# Side-chain changes in a minibinder for a DeoR-like sensor domain

Our target is the DeoR-like transcriptional repressor C-terminal sensor domain-containing protein from Collinsella.

Target sequence: MTNSLSAFSLLEAREDCELCPVGGMYRRRTAAFVGPMAEDTLRALGIDTAFIGANGILDGDVSTSNMDEGRIQQLAFSKADSRYLIADSSKIGKRDFYTFCRLDSLDAVVCEPSIAAEDRAAIEEHTQIIC

Starting minibinder sequence: GPPPRYLFVRFVDNEERPSLIVDIRTPGDPLWLVIEVSVSPDATPEQKRSLARDILFAYLERNPDLVLEGSEVSEDGNEFTYRFTPRRRR

In silico complex, binder last:
């Protein structure tokens, strides 16, 4: 299941894939569906694992640039059994408009190995890092 | 035999876009998981490759019964496909 038009389009081309899009209000800038209808669809589902991105990580806070996307991310994490944040090192030390979770609530942060030692240590105060 | 499972990782250059990827467990088990990752426009091929490997590691930790059978990378270095077979699938 996905709220991403680009992910849906990729999977639509594959004949061996059964698809379930999450529809709602379309955000052109991010090619994703958000809003109350998307949230209601997601709320009705059980989630095993969520892999979620972010725009900023600072002082244990995880933030995104848009509230409607942040609400989808927050909802998905609240329903998931396992929560992984995917972030390249450029996201660390930044705070964006909407904070949607705390690092402490994550099972791990997935980042590339080039992350600075201080940034790695700051994340490790709150959760596991995979790099 | 049991059908193969796939993990697909795509890197996108959209600084506003956080990925939302959900692995939903249903009675039929999803055959595809798509992860779209927003990275810096300055991200190198090595950074993308390393991040995709770390995502693969996290995925396998959650799916210990899967055996990695193959991997492919697109020509532009932005799309990684991992194929698995279940070891004890019945």
């Amino acid at each position: 299941m996905t709220n991403s038009l680009s992910a849906f389009s990729l999977l639509e081309a594959r004949e061996d894939c059964e698809l379930c899009p999450v529809g709602g209000m379309y955000r052109r800038r991010t090619a994703a569906f958000v809003g109350p209808m998307a949230e209601d669809t997601l709320r009705a589902l059980g989630i095993d694992t969520a892999f979620i991105g972010a725009n900023g990580i600072l002082d244990g806070d995880v933030s995104t640039s848009n509230m409607d996307e942040g609400r989808i991310q927050q909802l998905a994490f609240s329903k998931a059994d396992s929560r992984y944040l995917i972030a390249d090192s450029s996201k660390i030390g930044k705070r964006d408009f909407y904070t949607f979770c705390r690092l402490d609530s994550l099972d791990a942060v997935v980042c590339e190995p080039s992350i600075a030692a201080e940034d790695r240590a700051a994340i490790e105060e709150h959760t596991q890092i995979i790099c | 035999g049991p059908p193969p499972r796939y993990l697909f990782v795509r890197f996108v250059d959209n600084e506003e876009r956080p990925s939302l990827i959900v692995d939903i467990r249903t009675p039929g088990d999803p055959l595809w998981l798509v992860i779209e990752v927003s990275v810096s426009p300055d991200a190198t091929p090595e950074q993308k490759r390393s991040l995709a490997r770390d995502i693969l590691f996290a995925y396998l930790e959650r799916n210990p019964d899967l055996v990695l059978e193959g991997s492919e990378v697109s020509e532009d270095g932005n799309e990684f496909t991992y194929r698995f077979t279940p070891r004890r699938r019945r």

Every structure and outcome we discuss is a computational prediction, with no experimental measurement behind it.

## S38R + S40T

We begin with S38R + S40T, which is expected to be a far weaker binder than the starting design, our baseline. These loop serines hydrogen-bond through their backbones, S38 to target K91 and S40 to target D88. The candidate has no reliable bound structure. Arginine might repel the lysine, or threonine might strain the loop, but we cannot separate the two.

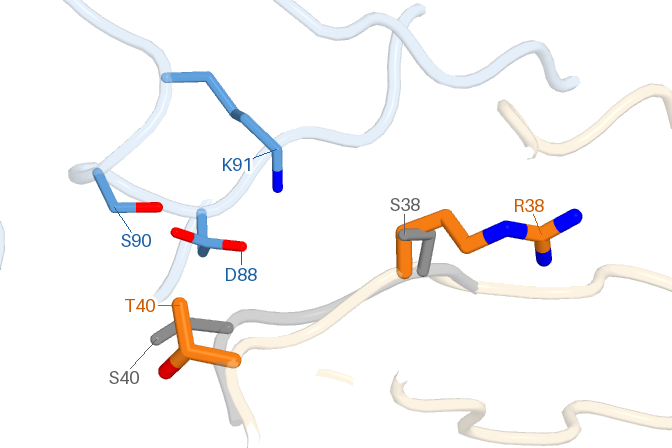
S38R + S40T beside target D88, S90 and K91, with old side chains gray, new ones orange and target residues blue. Dashes in these pictures mark polar contacts in a single prediction; a bond that most other predictions lack is treated as absent in the text.

## I21L + A58K

With I21L + A58K, predicted affinity falls sharply. In the baseline, strand residue I21 pairs its backbone with target F51, and helix residue A58 rests against target Y84. The candidate cannot be placed with confidence, so we can only suspect that a long, charged lysine fits poorly where alanine sits, or that leucine supports the strand less well.

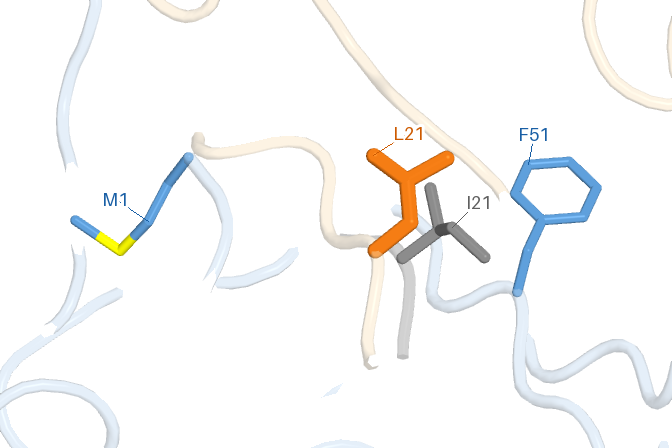
I21L with target M1 and F51.

## I21S + D23Y + I35H

The candidate I21S + D23Y + I35H underperforms badly in silico. Before mutation, binder I21 and D23 pair their backbones with target F51, D48 and T49, while loop residue I35 leans on target F51. Afterward, no convincing complex forms. Tyrosine removes a negative charge near target D48, but turning two isoleucines polar may cost more than that saves.

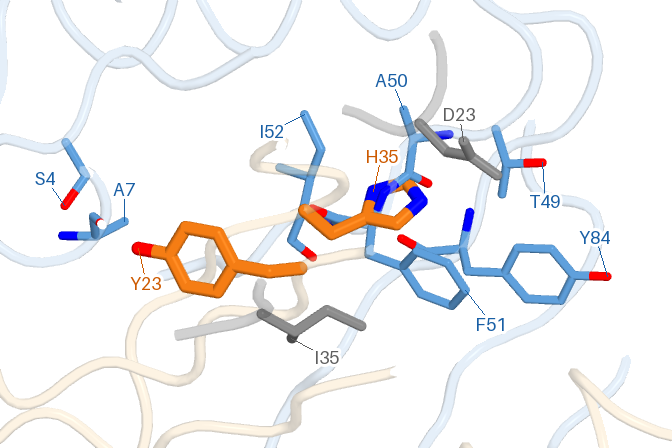
I35H + D23Y laid onto the earlier pose, near target T49, F51, I52 and Y84.

## I24L + I35H

Now take I24L + I35H: predicted affinity drops steeply. The binder's I24 lies against target M1 and I47, and its I35 against target F51; where their replacements sit is uncertain. Both candidates with histidine at 35 fare poorly, suggesting a preference for a nonpolar side chain, though neither isolates that mutation.

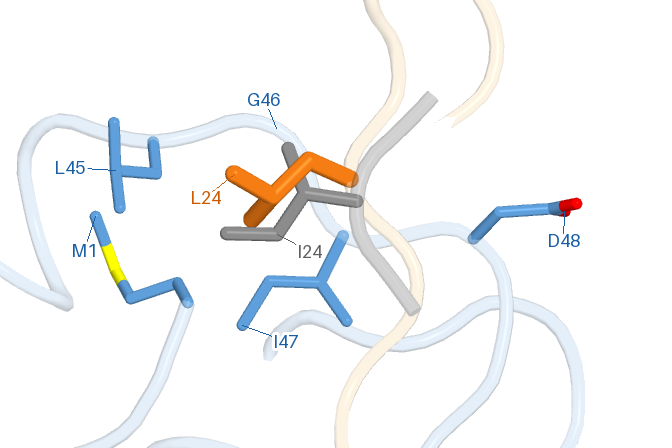
I24L with target M1, L45, I47 and D48.

## L20G + I21Y + R25K

L20G + I21Y + R25K is expected to be a much weaker binder. All three sit on the second strand, where L20 touches target I52 and I72, I21 pairs with target F51, and R25 forms a salt bridge with target D88's fellow acidic residue D48. The candidate finds no dependable placement. Lysine keeps the charge, but glycine removes a hydrophobic side chain and may loosen the strand.

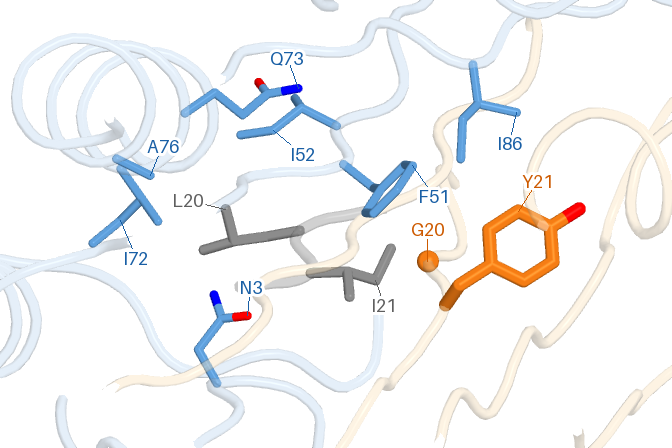
L20G + I21Y superimposed on the earlier pose, near target F51, I52, I72 and I86.

## E36Q

The single mutation E36Q underperforms in silico. The loop glutamate hydrogen-bonds to target S4 and S6, and with glutamine the bound arrangement becomes uncertain. Because the side chains are similar in size, we infer that these serines favor a charged acceptor over a neutral amide.

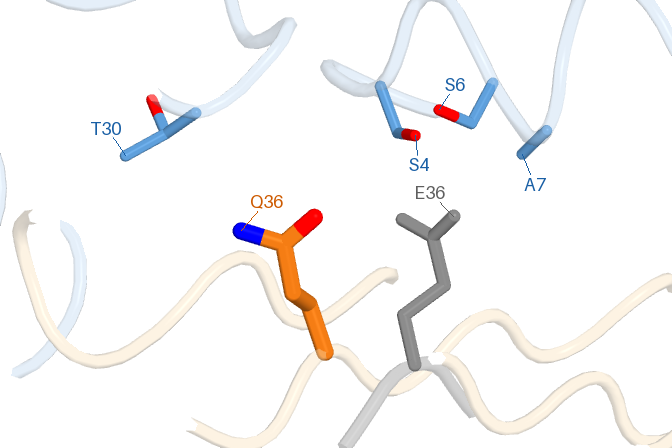
E36Q with target S4, S6, A7 and T30.

## Y59L

For Y59L, predicted affinity falls a long way. This helix tyrosine only grazes target F51, yet the leucine candidate has no trustworthy complex. So slight a contact does not explain the loss; the ring may help support the binder's own structure.

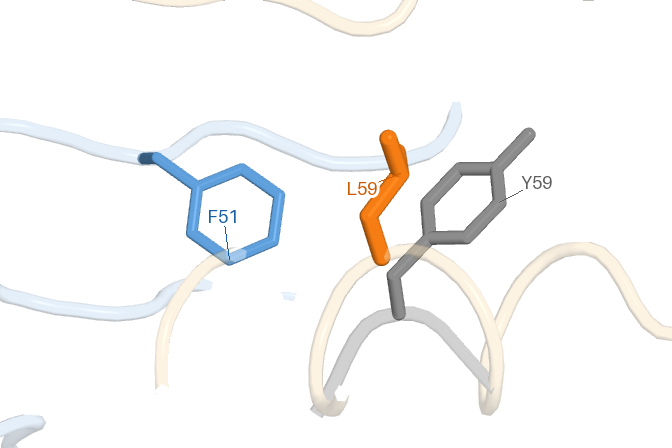
Y59L beside target F51.

## D54M

D54M underperforms by a wide margin in silico. The helix aspartate sits against I130 and C131 at the target's C terminus. Methionine would seem to suit those nonpolar neighbors, but no credible bound structure emerges. Perhaps it is too long for the space.

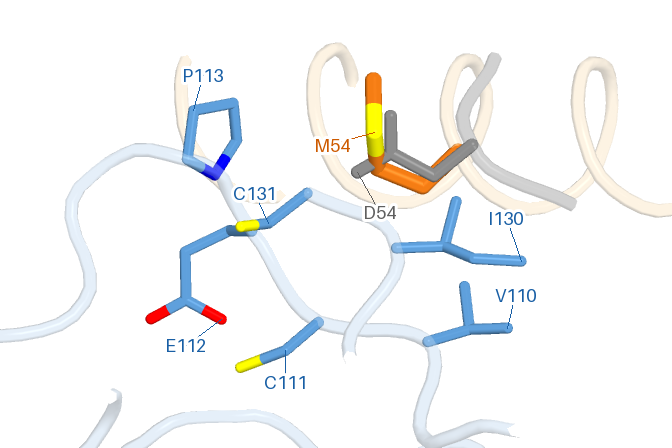
D54M with target V110, P113, I130 and C131.

## D54A

D54A is expected to be a stronger binder. Alanine keeps the contact with target C131 and gives up I130. Set beside methionine, it suggests that this spot favors something small, and that removing the charge is not enough.

The binder also shifts. Its L20 reaches target I86, its I21 meets target A7, and its W32 pairs backbones with target M1, while the salt bridge from R25 to target D48 is among the contacts lost. We carry D54A forward as the baseline.

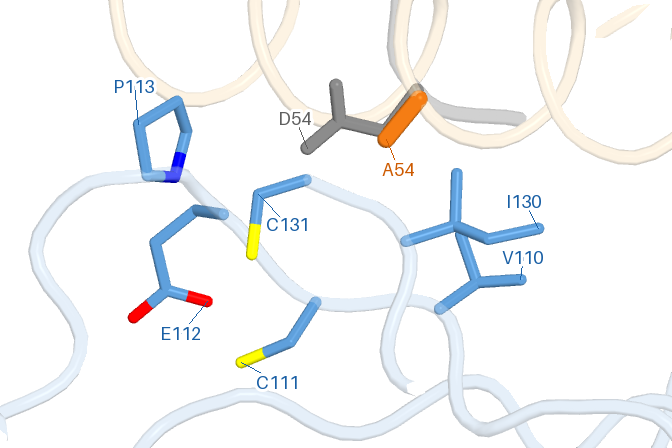
D54A with target V110, P113, I130 and C131.

## I35F + F57R

Add I35F + F57R, and predicted affinity rises. In the shifted baseline, binder I35 touches target I52; phenylalanine instead spreads across target T49, A50 and F51. On the helix, F57 only brushes the target's last residues, whereas arginine lies along I130 and hydrogen-bonds to the backbone of C131. A broader nonpolar face and a new hydrogen-bond donor could each help. Both mutations join the baseline.

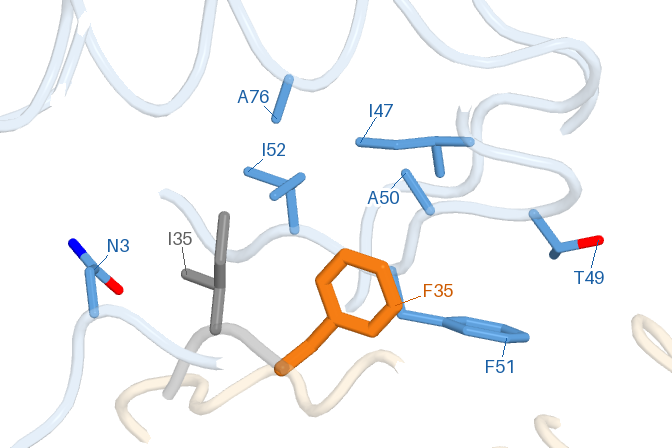
I35F with target T49, A50, F51 and I52.

## R17P + F35A + V37L

R17P + F35A + V37L is expected to bind far more weakly. Proline loses the loop arginine's hydrogen bond to target S6 and its packing with T30 and A31. Alanine leaves the target's T49 to F51 stretch, and leucine keeps target G53 and I86 but loses I52. The binder shifts as well. Removing the ring is one plausible cost among several.

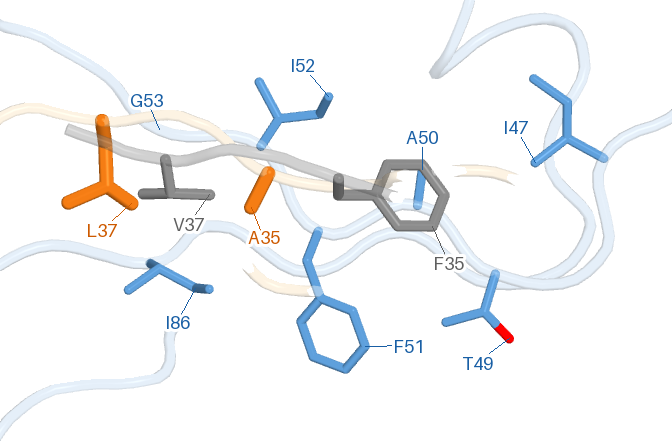
F35A + V37L with target T49, F51, I52, G53 and I86.

## V22A

On its own, V22A sends predicted affinity sharply down. The binder's strand valine rests against target F51, while alanine holds no lasting contact, and binder F35 also loses target T49. Valine's branched side chain probably supplies hydrophobic bulk that a methyl group cannot.

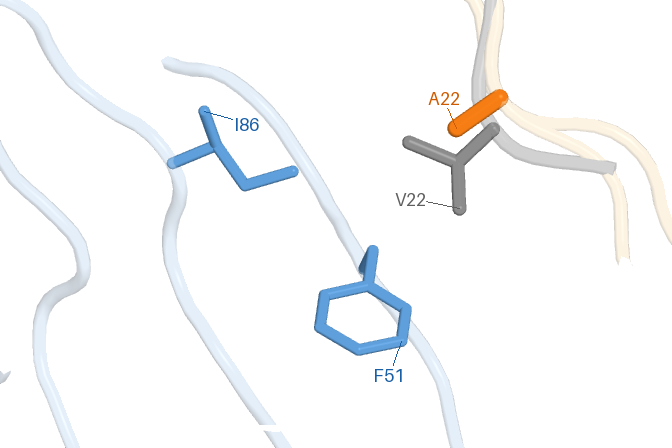
V22A with target F51 and I86.

## F8Y + L33F + E61D

Together, F8Y + L33F + E61D outperform the baseline in silico. Binder F8 has no stable target contact, but tyrosine, with its added hydroxyl, lies against target R14 and hydrogen-bonds to it. Loop residue L33 touches target I47; phenylalanine extends that to target M1, T2, N3, V22, L42 and L45, apparently filling a largely hydrophobic pocket.

Meanwhile, shortening binder E61 forfeits a hydrogen bond to target Q128. We cannot apportion the gain, and all three mutations enter the baseline.

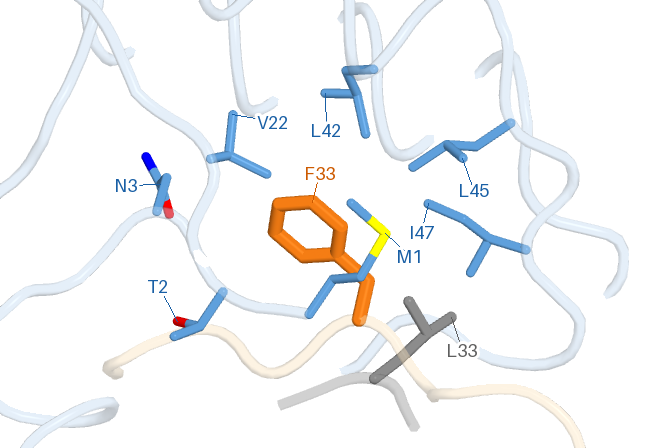
L33F with target M1, T2, N3, V22, L42, L45 and I47.

## R25A + A58E

Predicted affinity plunges with R25A + A58E. In the baseline, binder R25 touches target C17, while A58 nestles against target Y84 and I130 and hydrogen-bonds to Y84 through its backbone. The candidate's placement is unreliable. Lysine and glutamate at 58 both accompany large losses, which hints at limited room, although each comes with another mutation.

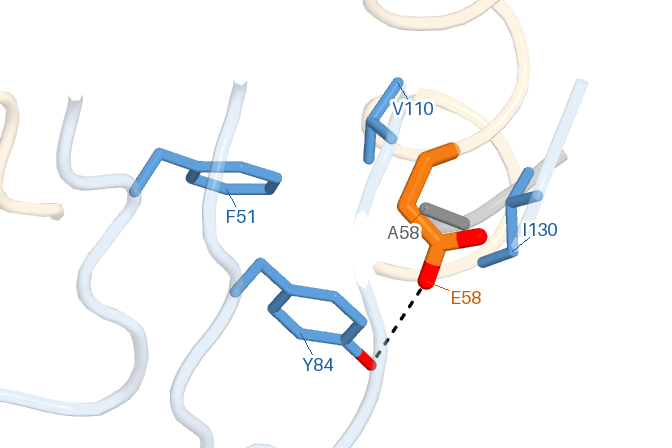
A58E with target F51, Y84, V110 and I130.

## L31G + S50E

L31G + S50E leaves predicted affinity essentially unchanged. Glycine gives up the loop leucine's contacts with target M1, E18, L19 and C20, while glutamate touches target P113 just as serine does. Those leucine contacts may be dispensable, or offset by new packing of binder I24 and W32 against target F51 and I47. We keep the existing baseline.

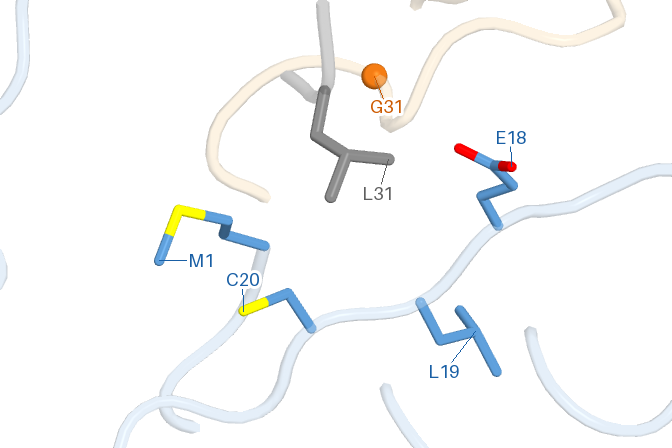
L31G with target M1, E18, L19 and C20.

## I21N + F33H + V37T

I21N + F33H + V37T underperforms heavily in silico. Asparagine loses the isoleucine's packing against target A7, L10 and L11. Histidine merely skims target M1 and T2, leaving the pocket, and threonine keeps target G53 but loses I52 and I86. The binder shifts too. Each mutation makes a hydrophobic position polar, a likely mismatch for these surfaces.

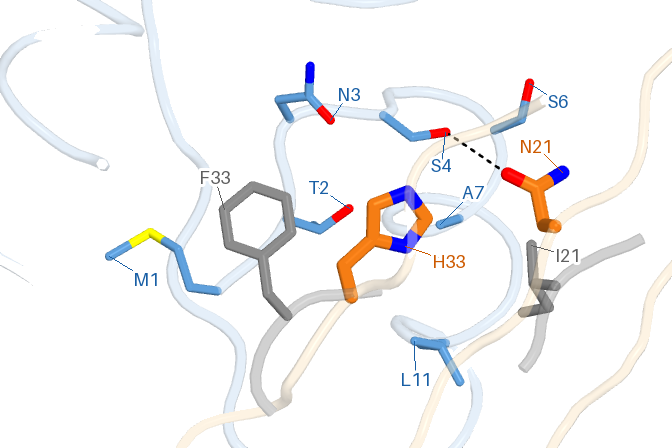
F33H + I21N with target M1, T2, A7 and L11.

## R17V + R62I + E79A

We expect a much weaker binder from R17V + R62I + E79A. Valine loses the hydrogen bond from binder R17 to the backbone of target R29. Isoleucine touches target F51 and Y84 but cannot replace the salt bridge from binder R62 to target D107. Alanine removes only a marginal contact with target R14. The binder adopts a different pose, so the arginines may help orient it.

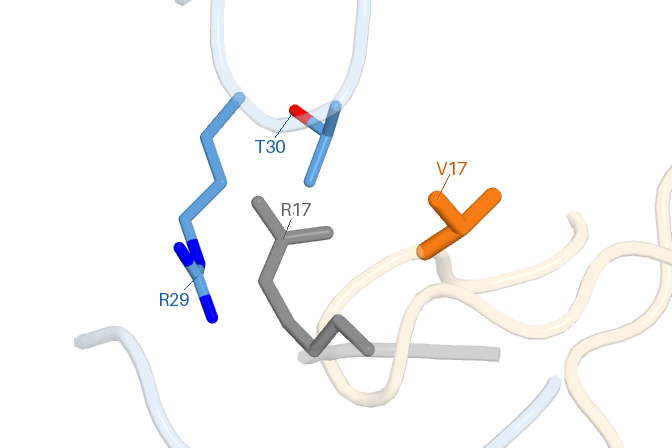
R17V near target R29 and T30, with the old binder laid onto the new pose.

## I21L + Y59S + R62V

With I21L + Y59S + R62V, predicted affinity falls far below the baseline. Leucine, although hydrophobic, loses hold of target A7, L10 and L11, so shape may matter at 21. Serine, like tyrosine, scarcely reaches target F51. Valine meets target F51 and Y84 but sacrifices the salt bridge to D107. The whole binder shifts, making blame hard to assign.

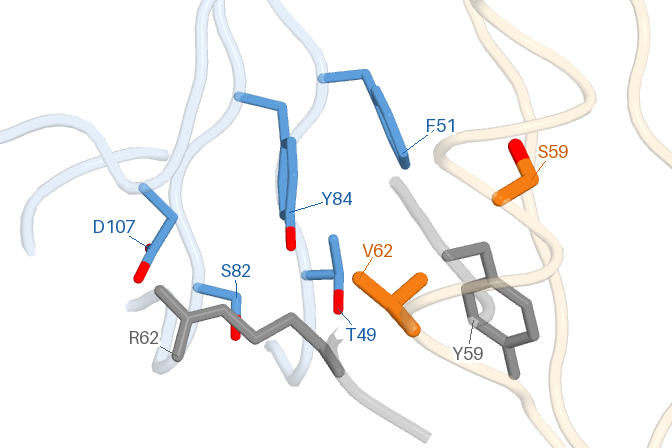
R62V + Y59S with target T49, F51, Y84 and D107.

## R17P + E36D + V37L

In silico, R17P + E36D + V37L greatly underperforms. Proline abandons target R29 and T30, aspartate preserves the hydrogen bond to target S4, and leucine trades target G53 for F51. Elsewhere, binder Y8 loses its hydrogen bond to target R14. Proline, rigid and unable to donate a hydrogen bond, is a reasonable suspect, but we never see it without V37L.

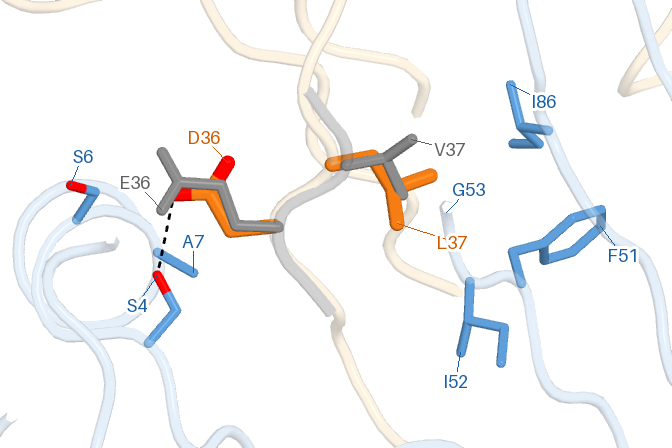
V37L + E36D with target S4, F51, I52, G53 and I86.

## F8Y + L33F + I35F + D54A + F57R + E61D

The best design overall carries these six mutations and is expected to be a far stronger binder than the start, with a confidently predicted interface.

Final sequence: GPPPRYLYVRFVDNEERPSLIVDIRTPGDPLWFVFEVSVSPDATPEQKRSLARAILRAYLDRNPDLVLEGSEVSEDGNEFTYRFTPRRRR

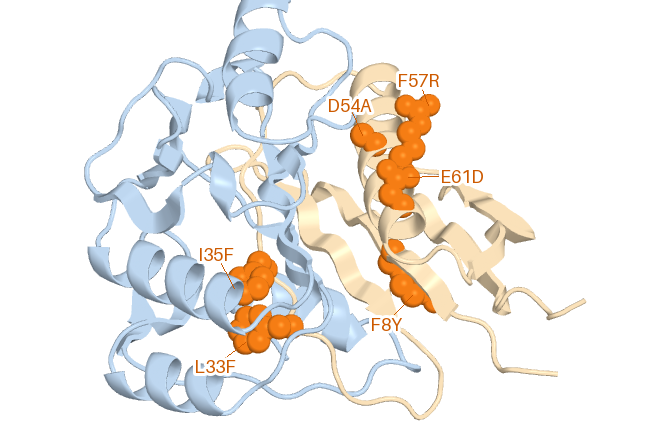
The final complex, with the target pale blue, the binder pale orange and side chains that differ from the start as orange spheres.

So what does this target want? The predictions favor a hydrophobic center built from the binder's second strand and the following loop. Branched side chains serve at I21 against target A7, L10 and L11, at V22 against target F51, and at L20 and V37 against target I86. Aromatic rings suit position 33, in the pocket around target L42, L45 and I47, and position 35, which ends up against target I52 and A76. On the binder's helix, they favor small residues at 54 and probably 58, and keeping tyrosine at 59.

Around that center, they favor specific polar partners: binder Y8 for target R14, an acidic residue at 36 for target S4, R17 and R57 for the backbones of target R29 and C131, and R62 for target D107.

They argue against shrinking the central hydrophobic side chains or making them polar, putting long ones at 54 or 58, and trading R17 or R62 for nonpolar residues. The evidence is most direct at binder positions 22, 36, 54 and 59, where mutations appear alone; elsewhere we are inferring from combinations.